Student: The target is a DUF5666 domain-containing protein from Chromobacteriaceae: MKHLKQASLLAIAMFAFCHAAWAAKPIEVGEDGETRIVLSGTVVGPVQSGSKADGTFFKAFHLKLAQALRFDDGGSCGEQELRSLPLNQGDMARYQGKRIQVRAKVFCQENRTGSYHLSDIEVL

The starting design is an antibody Fv, numbered sequentially along each chain: VH: QVQLQQWGAGLLKPSETLSLTCAVYGGSFRGGAYSWIRQPPGKGLEWIGEIFSTGSTNYNPSLKSRVTMSVDTSKNQFSLKVSSVTAADTAVYFCARLGDDYPTMGVWGKGTTVTVSS VL: QSVLTQPPSASGTPGQRVSISCSGSSSNIGDDSVWWYQQLPGTAPKLLIFVNNYRPSGVPDRFSGSKSGTSASLAISGLRSEDEADYYCAADDDSLDMKVFGTGTKVTVL

Here is the predicted structure of the unmutated complex.
Amino acid sequence: MKHLKQASLLAIAMFAFCHAAWAAKPIEVGEDGETRIVLSGTVVGPVQSGSKADGTFFKAFHLKLAQALRFDDGGSCGEQELRSLPLNQGDMARYQGKRIQVRAKVFCQENRTGSYHLSDIEVL
Amino acid sequence: QVQLQQWGAGLLKPSETLSLTCAVYGGSFRGGAYSWIRQPPGKGLEWIGEIFSTGSTNYNPSLKSRVTMSVDTSKNQFSLKVSSVTAADTAVYFCARLGDDYPTMGVWGKGTTVTVSS
Amino acid sequence: QSVLTQPPSASGTPGQRVSISCSGSSSNIGDDSVWWYQQLPGTAPKLLIFVNNYRPSGVPDRFSGSKSGTSASLAISGLRSEDEADYYCAADDDSLDMKVFGTGTKVTVL
Repeated sequence: MKHLKQASLLAIAMFAFCHAAWAAKPIEVGEDGETRIVLSGTVVGPVQSGSKADGTFFKAFHLKLAQALRFDDGGSCGEQELRSLPLNQGDMARYQGKRIQVRAKVFCQENRTGSYHLSDIEVL
Repeated sequence: QVQLQQWGAGLLKPSETLSLTCAVYGGSFRGGAYSWIRQPPGKGLEWIGEIFSTGSTNYNPSLKSRVTMSVDTSKNQFSLKVSSVTAADTAVYFCARLGDDYPTMGVWGKGTTVTVSS
Repeated sequence: QSVLTQPPSASGTPGQRVSISCSGSSSNIGDDSVWWYQQLPGTAPKLLIFVNNYRPSGVPDRFSGSKSGTSASLAISGLRSEDEADYYCAADDDSLDMKVFGTGTKVTVL
């Protein structure tokens, strides 16, 4: 009985500590544009953003996430909480409306949207 | 959840400059796209333009010569100026931001009534 | 120039289905996604449908959207008195390089 109580208290403390640590940290985005992550979501779009007038026009499908994720490059985009990211790659139309899992690079589009985009996308 | 609060002068004389400000709460200001939309009394919605948190802008071409938008990232705010107003600029002005779920005008301010006197 | 055209009004009794059309062109609805906004009297617009047929959290499933060719449609099934509002479609327009709203439809619940 006392050994079970000690194990239960230790398990509760470890669980709470791990839970808090994971919930608090954003996904670090490297400055070299080589950070890769695995994401699941629904492909929606196409969606236009930016402006043709200043050369920031961008039309792409987006990966709509079930839960928001936090990203931080420590730089131009900084810490952001996102529930949708542009899939910056052609041929995504065939996945429209489908739930997919991708392995992709995440990078900051610092001169246009000031937000994180996905590139070099591998559908798993 | 992201919320918007807007303010600015509501009564103007012709030729004055309309100036409105919108503050962003409950979410990241960076990575946002912010819009201004107006609605004349009894009429529909007209998109004025948008500004990204980077300061990049896209304006309605019919208004572009009189419109300036700006961001102040230190205050999580974006602003609209419309110069040389006339009675045709009388409207409710709304600010809007990308919603958390999708990059469209998903979150709106409550509106500011602007009246241009005769 | 009205880029996206909607009927000025639509009506129904509680429990009926009401549909609102939005007629555009190849430079907007034909090549771009459609959004729908609900504007209750005296309030700001609220996002109702995004990317043709998706609902934000908190929007009941009796609201549905569809798109075909250069036209879009919003359907309200099981009409309720709280649905009495103005409804606007919206889309990006590639030719105008701007966001455009439909002319608006006032829905009346009889």

How does it sit?

Tutor: Every structure and binding outcome here is computed, not measured. Heavy-chain G31, F52 and T54 meet the target's R112 to G114 stretch. Light-chain V51 and Y54 rest against target V44, while light-chain D32 and D94 form salt bridges with target K59.

Student: Does heavy-chain G31H raise, lower or preserve predicted binding?

Tutor: It lowers it sharply. The glycine, in CDR-H1, makes a backbone hydrogen bond with target G114, and the histidine variant cannot be placed reliably. That close approach probably leaves little room for a side chain.

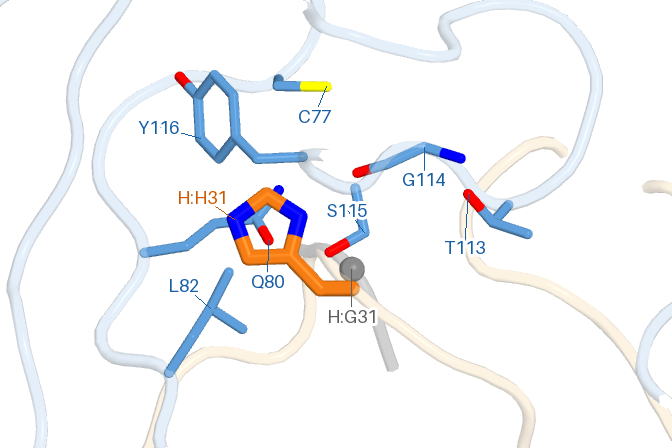
Heavy-chain G31H overlaid on the earlier pose near target Q80 and G114, with the old residue gray, the new orange and the target blue. Dashes in these pictures mark polar contacts in a single prediction; the text follows the consensus of the predictions, so the two can differ.

Student: How does heavy-chain N58T alter recognition?

Tutor: Predicted recognition improves, making this the reference on which further mutations are built. In CDR-H2, asparagine leans on target S51, whereas threonine touches target G50 and hydrogen-bonds to its backbone. Elsewhere, heavy-chain K64 gains a salt bridge with target D54, and light-chain K99 bonds to the backbone of target Q48.

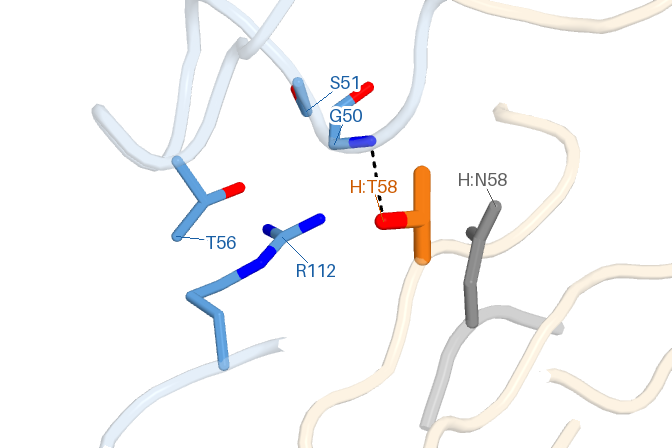
Heavy-chain N58T beside target G50 and S51.

Student: Is heavy-chain T54S/Y102F predicted to bind more strongly?

Tutor: Yes, and it becomes the reference. Serine keeps threonine's bond to the backbone of target R112 but loses its packing. In CDR-H3, tyrosine has no lasting contact, while phenylalanine nestles among target V44, V47, H62 and S84. Dropping the hydroxyl plausibly suits this partly hydrophobic patch, though the trial doesn't separate the mutations.

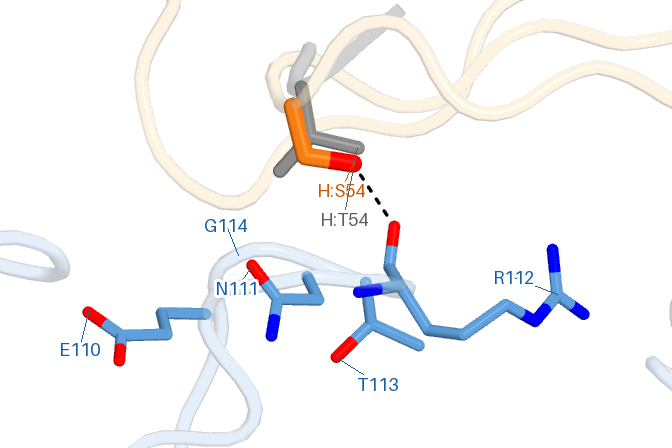
Heavy-chain T54S beside target R112 and T113.

Student: Up, down or flat: what about heavy-chain D100P/F102V with light-chain S33D?

Tutor: Far down, by prediction, with no dependable bound arrangement. In the reference, heavy-chain D100 grazes target R83, the phenylalanine fills its patch, and light-chain S33 bonds to the backbone of target G45 and P46. Proline could distort the loop, valine could underfill the patch, or aspartate could repel backbone oxygens.

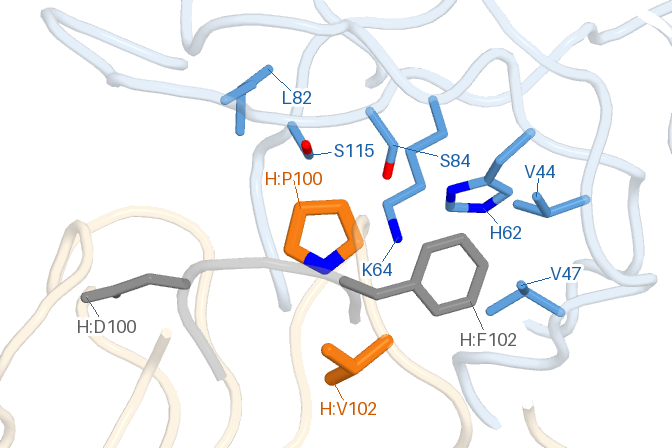
Heavy-chain D100P/F102V near target V44, V47, H62 and S84.

Student: Does heavy-chain S53Y/S54E with light-chain D32N raise, lower or preserve binding?

Tutor: It greatly lowers predicted binding. Tyrosine loses serine's faint touch on target T113 and G114. Glutamate keeps the bond to target R112 and adds packing, and asparagine turns the salt bridge with target K59 into a hydrogen bond. Losses elsewhere, including heavy-chain K64's salt bridge, may matter, but no single mutation can be blamed.

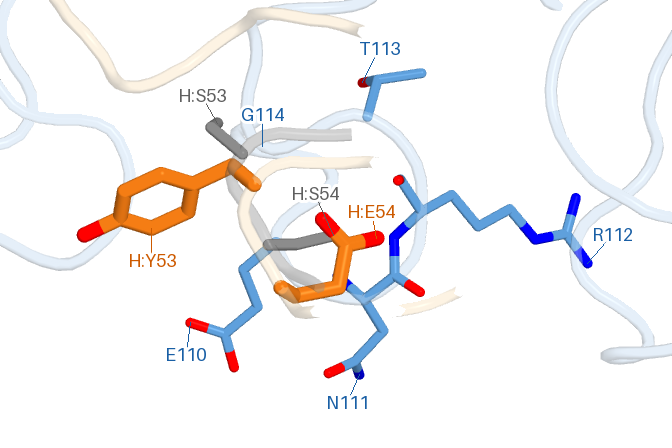
Heavy-chain S53Y/S54E near target N111, R112 and T113.

Student: What does light-chain K99T do to recognition?

Tutor: Modelled recognition worsens greatly. This CDR-L3 lysine bonds to the backbone of target Q48, and with threonine no convincing complex emerges. Threonine is probably too short to reach, and the lost charge may also count.

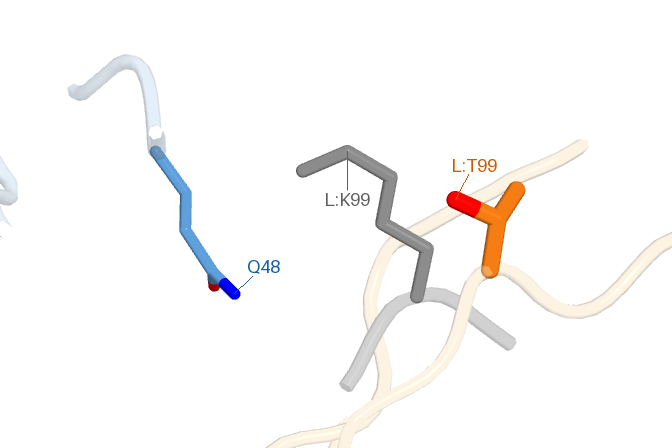
Light-chain K99T beside target Q48.

Student: Should heavy-chain T58N with light-chain V51L/K99T bind more strongly?

Tutor: No, it is predicted to bind far more weakly. The original residues touch target G50, V44 and G45, and Q48, but the variant's placement is uncertain. Light-chain K99T is damaging enough alone, so this says little about its companions.

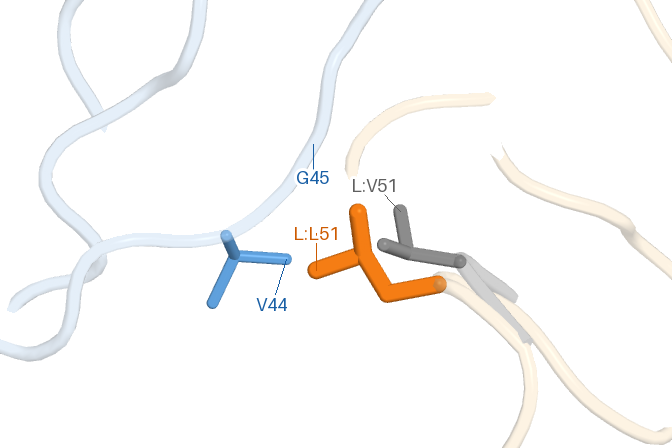
Light-chain V51L overlaid on the earlier pose near target V44 and G45.

Student: Up, down or flat for heavy-chain G31S with light-chain D31A/N52Y?

Tutor: Predicted binding goes far down. Serine presses on target Q80, which glycine only brushes. Alanine loses the backbone bond to target K59, and light-chain position 52 scarcely reaches target Q96 either way. Heavy-chain F102 also slips off target V47 and H62, suggesting that the combination shifts the fit.

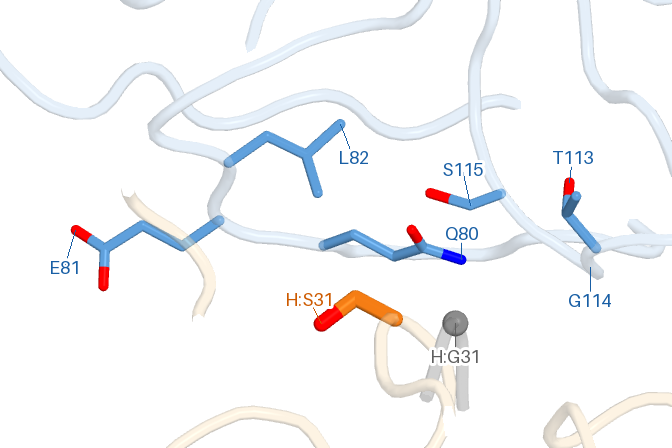
Heavy-chain G31S near target Q80 and G114.

Student: Is binding raised, lowered or preserved by light-chain D32N/V51L/M98G?

Tutor: Lowered steeply, in the prediction. Asparagine again trades the salt bridge with target K59 for a hydrogen bond. Leucine, in CDR-L2, keeps target V44 but loses G45, while position 98 stays marginal. Light-chain S33 also loses its bond to target P46. Leucine may fit this surface poorly, or glycine may loosen CDR-L3.

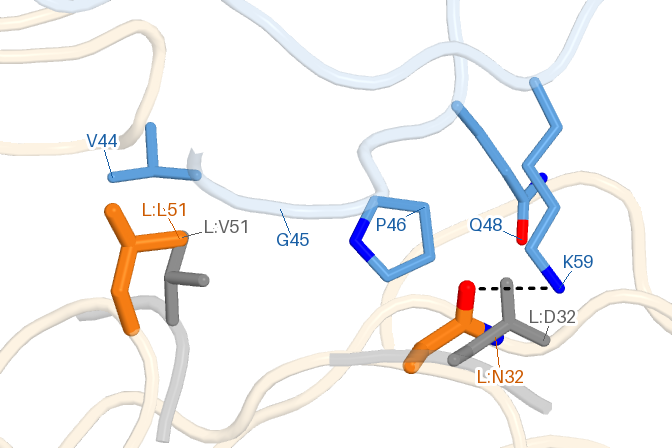
Light-chain D32N/V51L near target V44, G45 and K59.

Student: How does heavy-chain T58N alone alter recognition?

Tutor: Predicted recognition worsens. Threonine rests on target G50, whereas asparagine hydrogen-bonds to G50 and S51. Other bonds appear too, but heavy-chain F52 leaves target R112 and T113, and heavy-chain S56 loses its bond to that arginine. Those losses may outweigh the new hydrogen bonds.

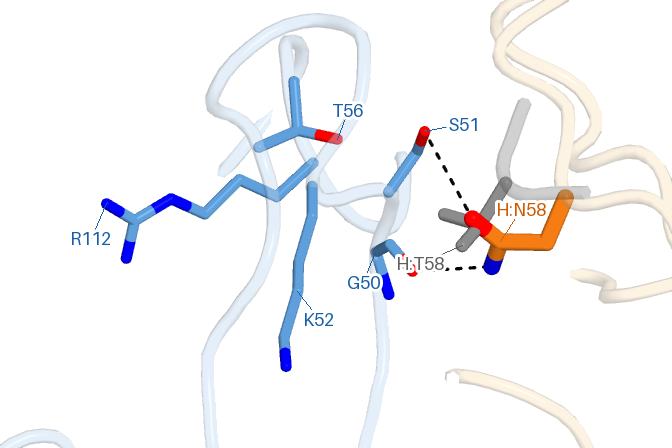
Heavy-chain T58N near target G50, S51 and R112.

Student: Is heavy-chain S54T with light-chain D32N/D92S expected to bind more strongly?

Tutor: Yes, it is, and it becomes the reference. Threonine restores packing against target R112, and asparagine hydrogen-bonds to target K59 in place of the salt bridge. Serine, in CDR-L3, bonds to target Q48, where aspartate bonds to its backbone. Light-chain D94 and D97 gain contacts with target F57 and A53 respectively, though some hydrogen bonds elsewhere disappear. Less crowding of negative charge may help these light-chain loops, but the credit belongs to the combination.

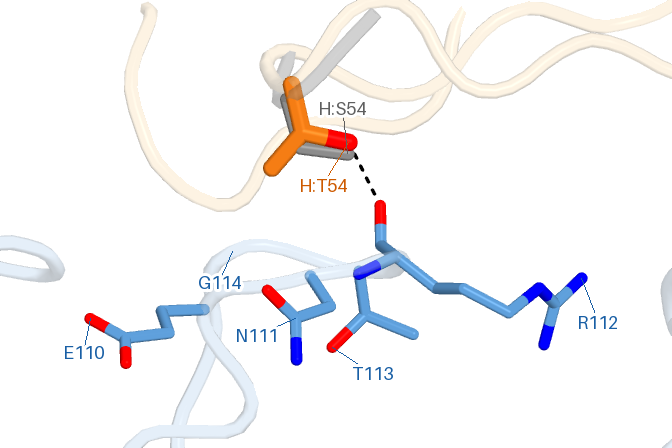
Heavy-chain S54T beside target N111 and R112.

Student: Up, down or flat for heavy-chain S53V?

Tutor: About flat in the prediction, so the reference stays. Both residues merely skim target T113 and G114. Heavy-chain R30 loses its bond to target G75, at no evident cost.

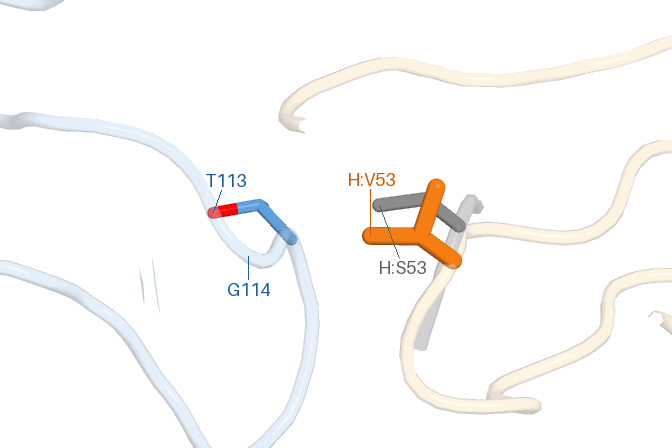
Heavy-chain S53V beside target T113 and G114.

Student: Does heavy-chain R30I/P103L with light-chain D31F raise, lower or preserve binding?

Tutor: It lowers computed binding severely, leaving no trustworthy pose. In the reference, the arginine bonds to the backbone of target G75 and S76, the proline lies against target H62, and the aspartate's backbone bonds to target K59. Isoleucine cannot reproduce arginine's side-chain bonds, and the bulkier replacements may crowd their sites, but the cause is unresolved.

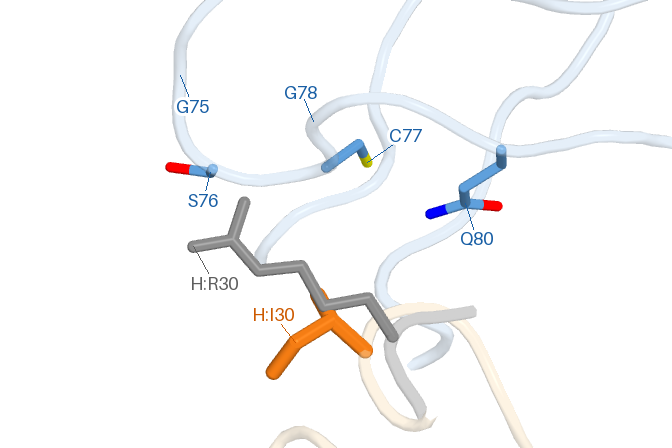
Heavy-chain R30I overlaid on the earlier pose near target G75, S76 and C77.

Student: How does heavy-chain D100E alter recognition?

Tutor: Predicted recognition is essentially unchanged, and the mutation isn't kept. Aspartate hardly meets target R83, while glutamate lies against target H62 and bonds through its backbone to target S84. The contacts don't explain why this brings no gain.

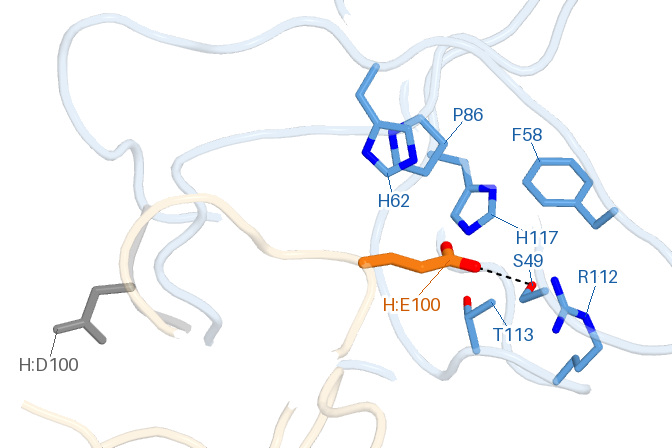
Heavy-chain D100E near target H62 and R112, with the old binder overlaid on the new pose.

Student: Which design ranks best overall?

Tutor: The one carrying heavy-chain N58T/Y102F and light-chain D32N/D92S, predicted to bind far better than the start, with a confidently modelled interface: VH: QVQLQQWGAGLLKPSETLSLTCAVYGGSFRGGAYSWIRQPPGKGLEWIGEIFSTGSTTYNPSLKSRVTMSVDTSKNQFSLKVSSVTAADTAVYFCARLGDDFPTMGVWGKGTTVTVSS VL: QSVLTQPPSASGTPGQRVSISCSGSSSNIGDNSVWWYQQLPGTAPKLLIFVNNYRPSGVPDRFSGSKSGTSASLAISGLRSEDEADYYCAASDDSLDMKVFGTGTKVTVL

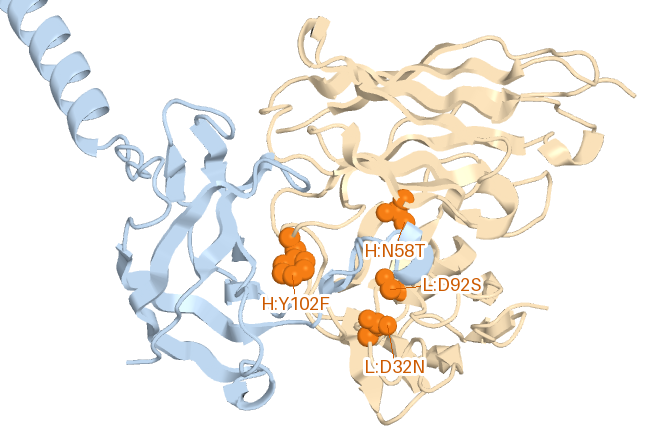
The final complex, with the target pale blue, the binder pale orange and side chains that differ from the start as orange spheres.

Student: So what does this target want from a binder?

Tutor: From single mutations, the predictions favor glycine at heavy-chain 31 beside target G114, threonine over asparagine at heavy-chain 58 against target G50, and lysine over threonine at light-chain 99, although that lysine's bond to target Q48 isn't evident in the final complex.

From combinations, they favor a hydrophobic ring at heavy-chain 102 on the target's V44 and V47 patch, serine or threonine at heavy-chain 54 by target R112, and small neutral hydrogen-bonders at light-chain 32 and 92, with light-chain D94 still pairing with target K59. Heavy-chain 53 tolerates valine and 100 tolerates glutamate.

They disfavor bulk at heavy-chain 31 and, less certainly, replacing heavy-chain R30 or P103, or light-chain D31, S33 or V51. Nor do they reward added contacts as such, especially when packing is lost elsewhere.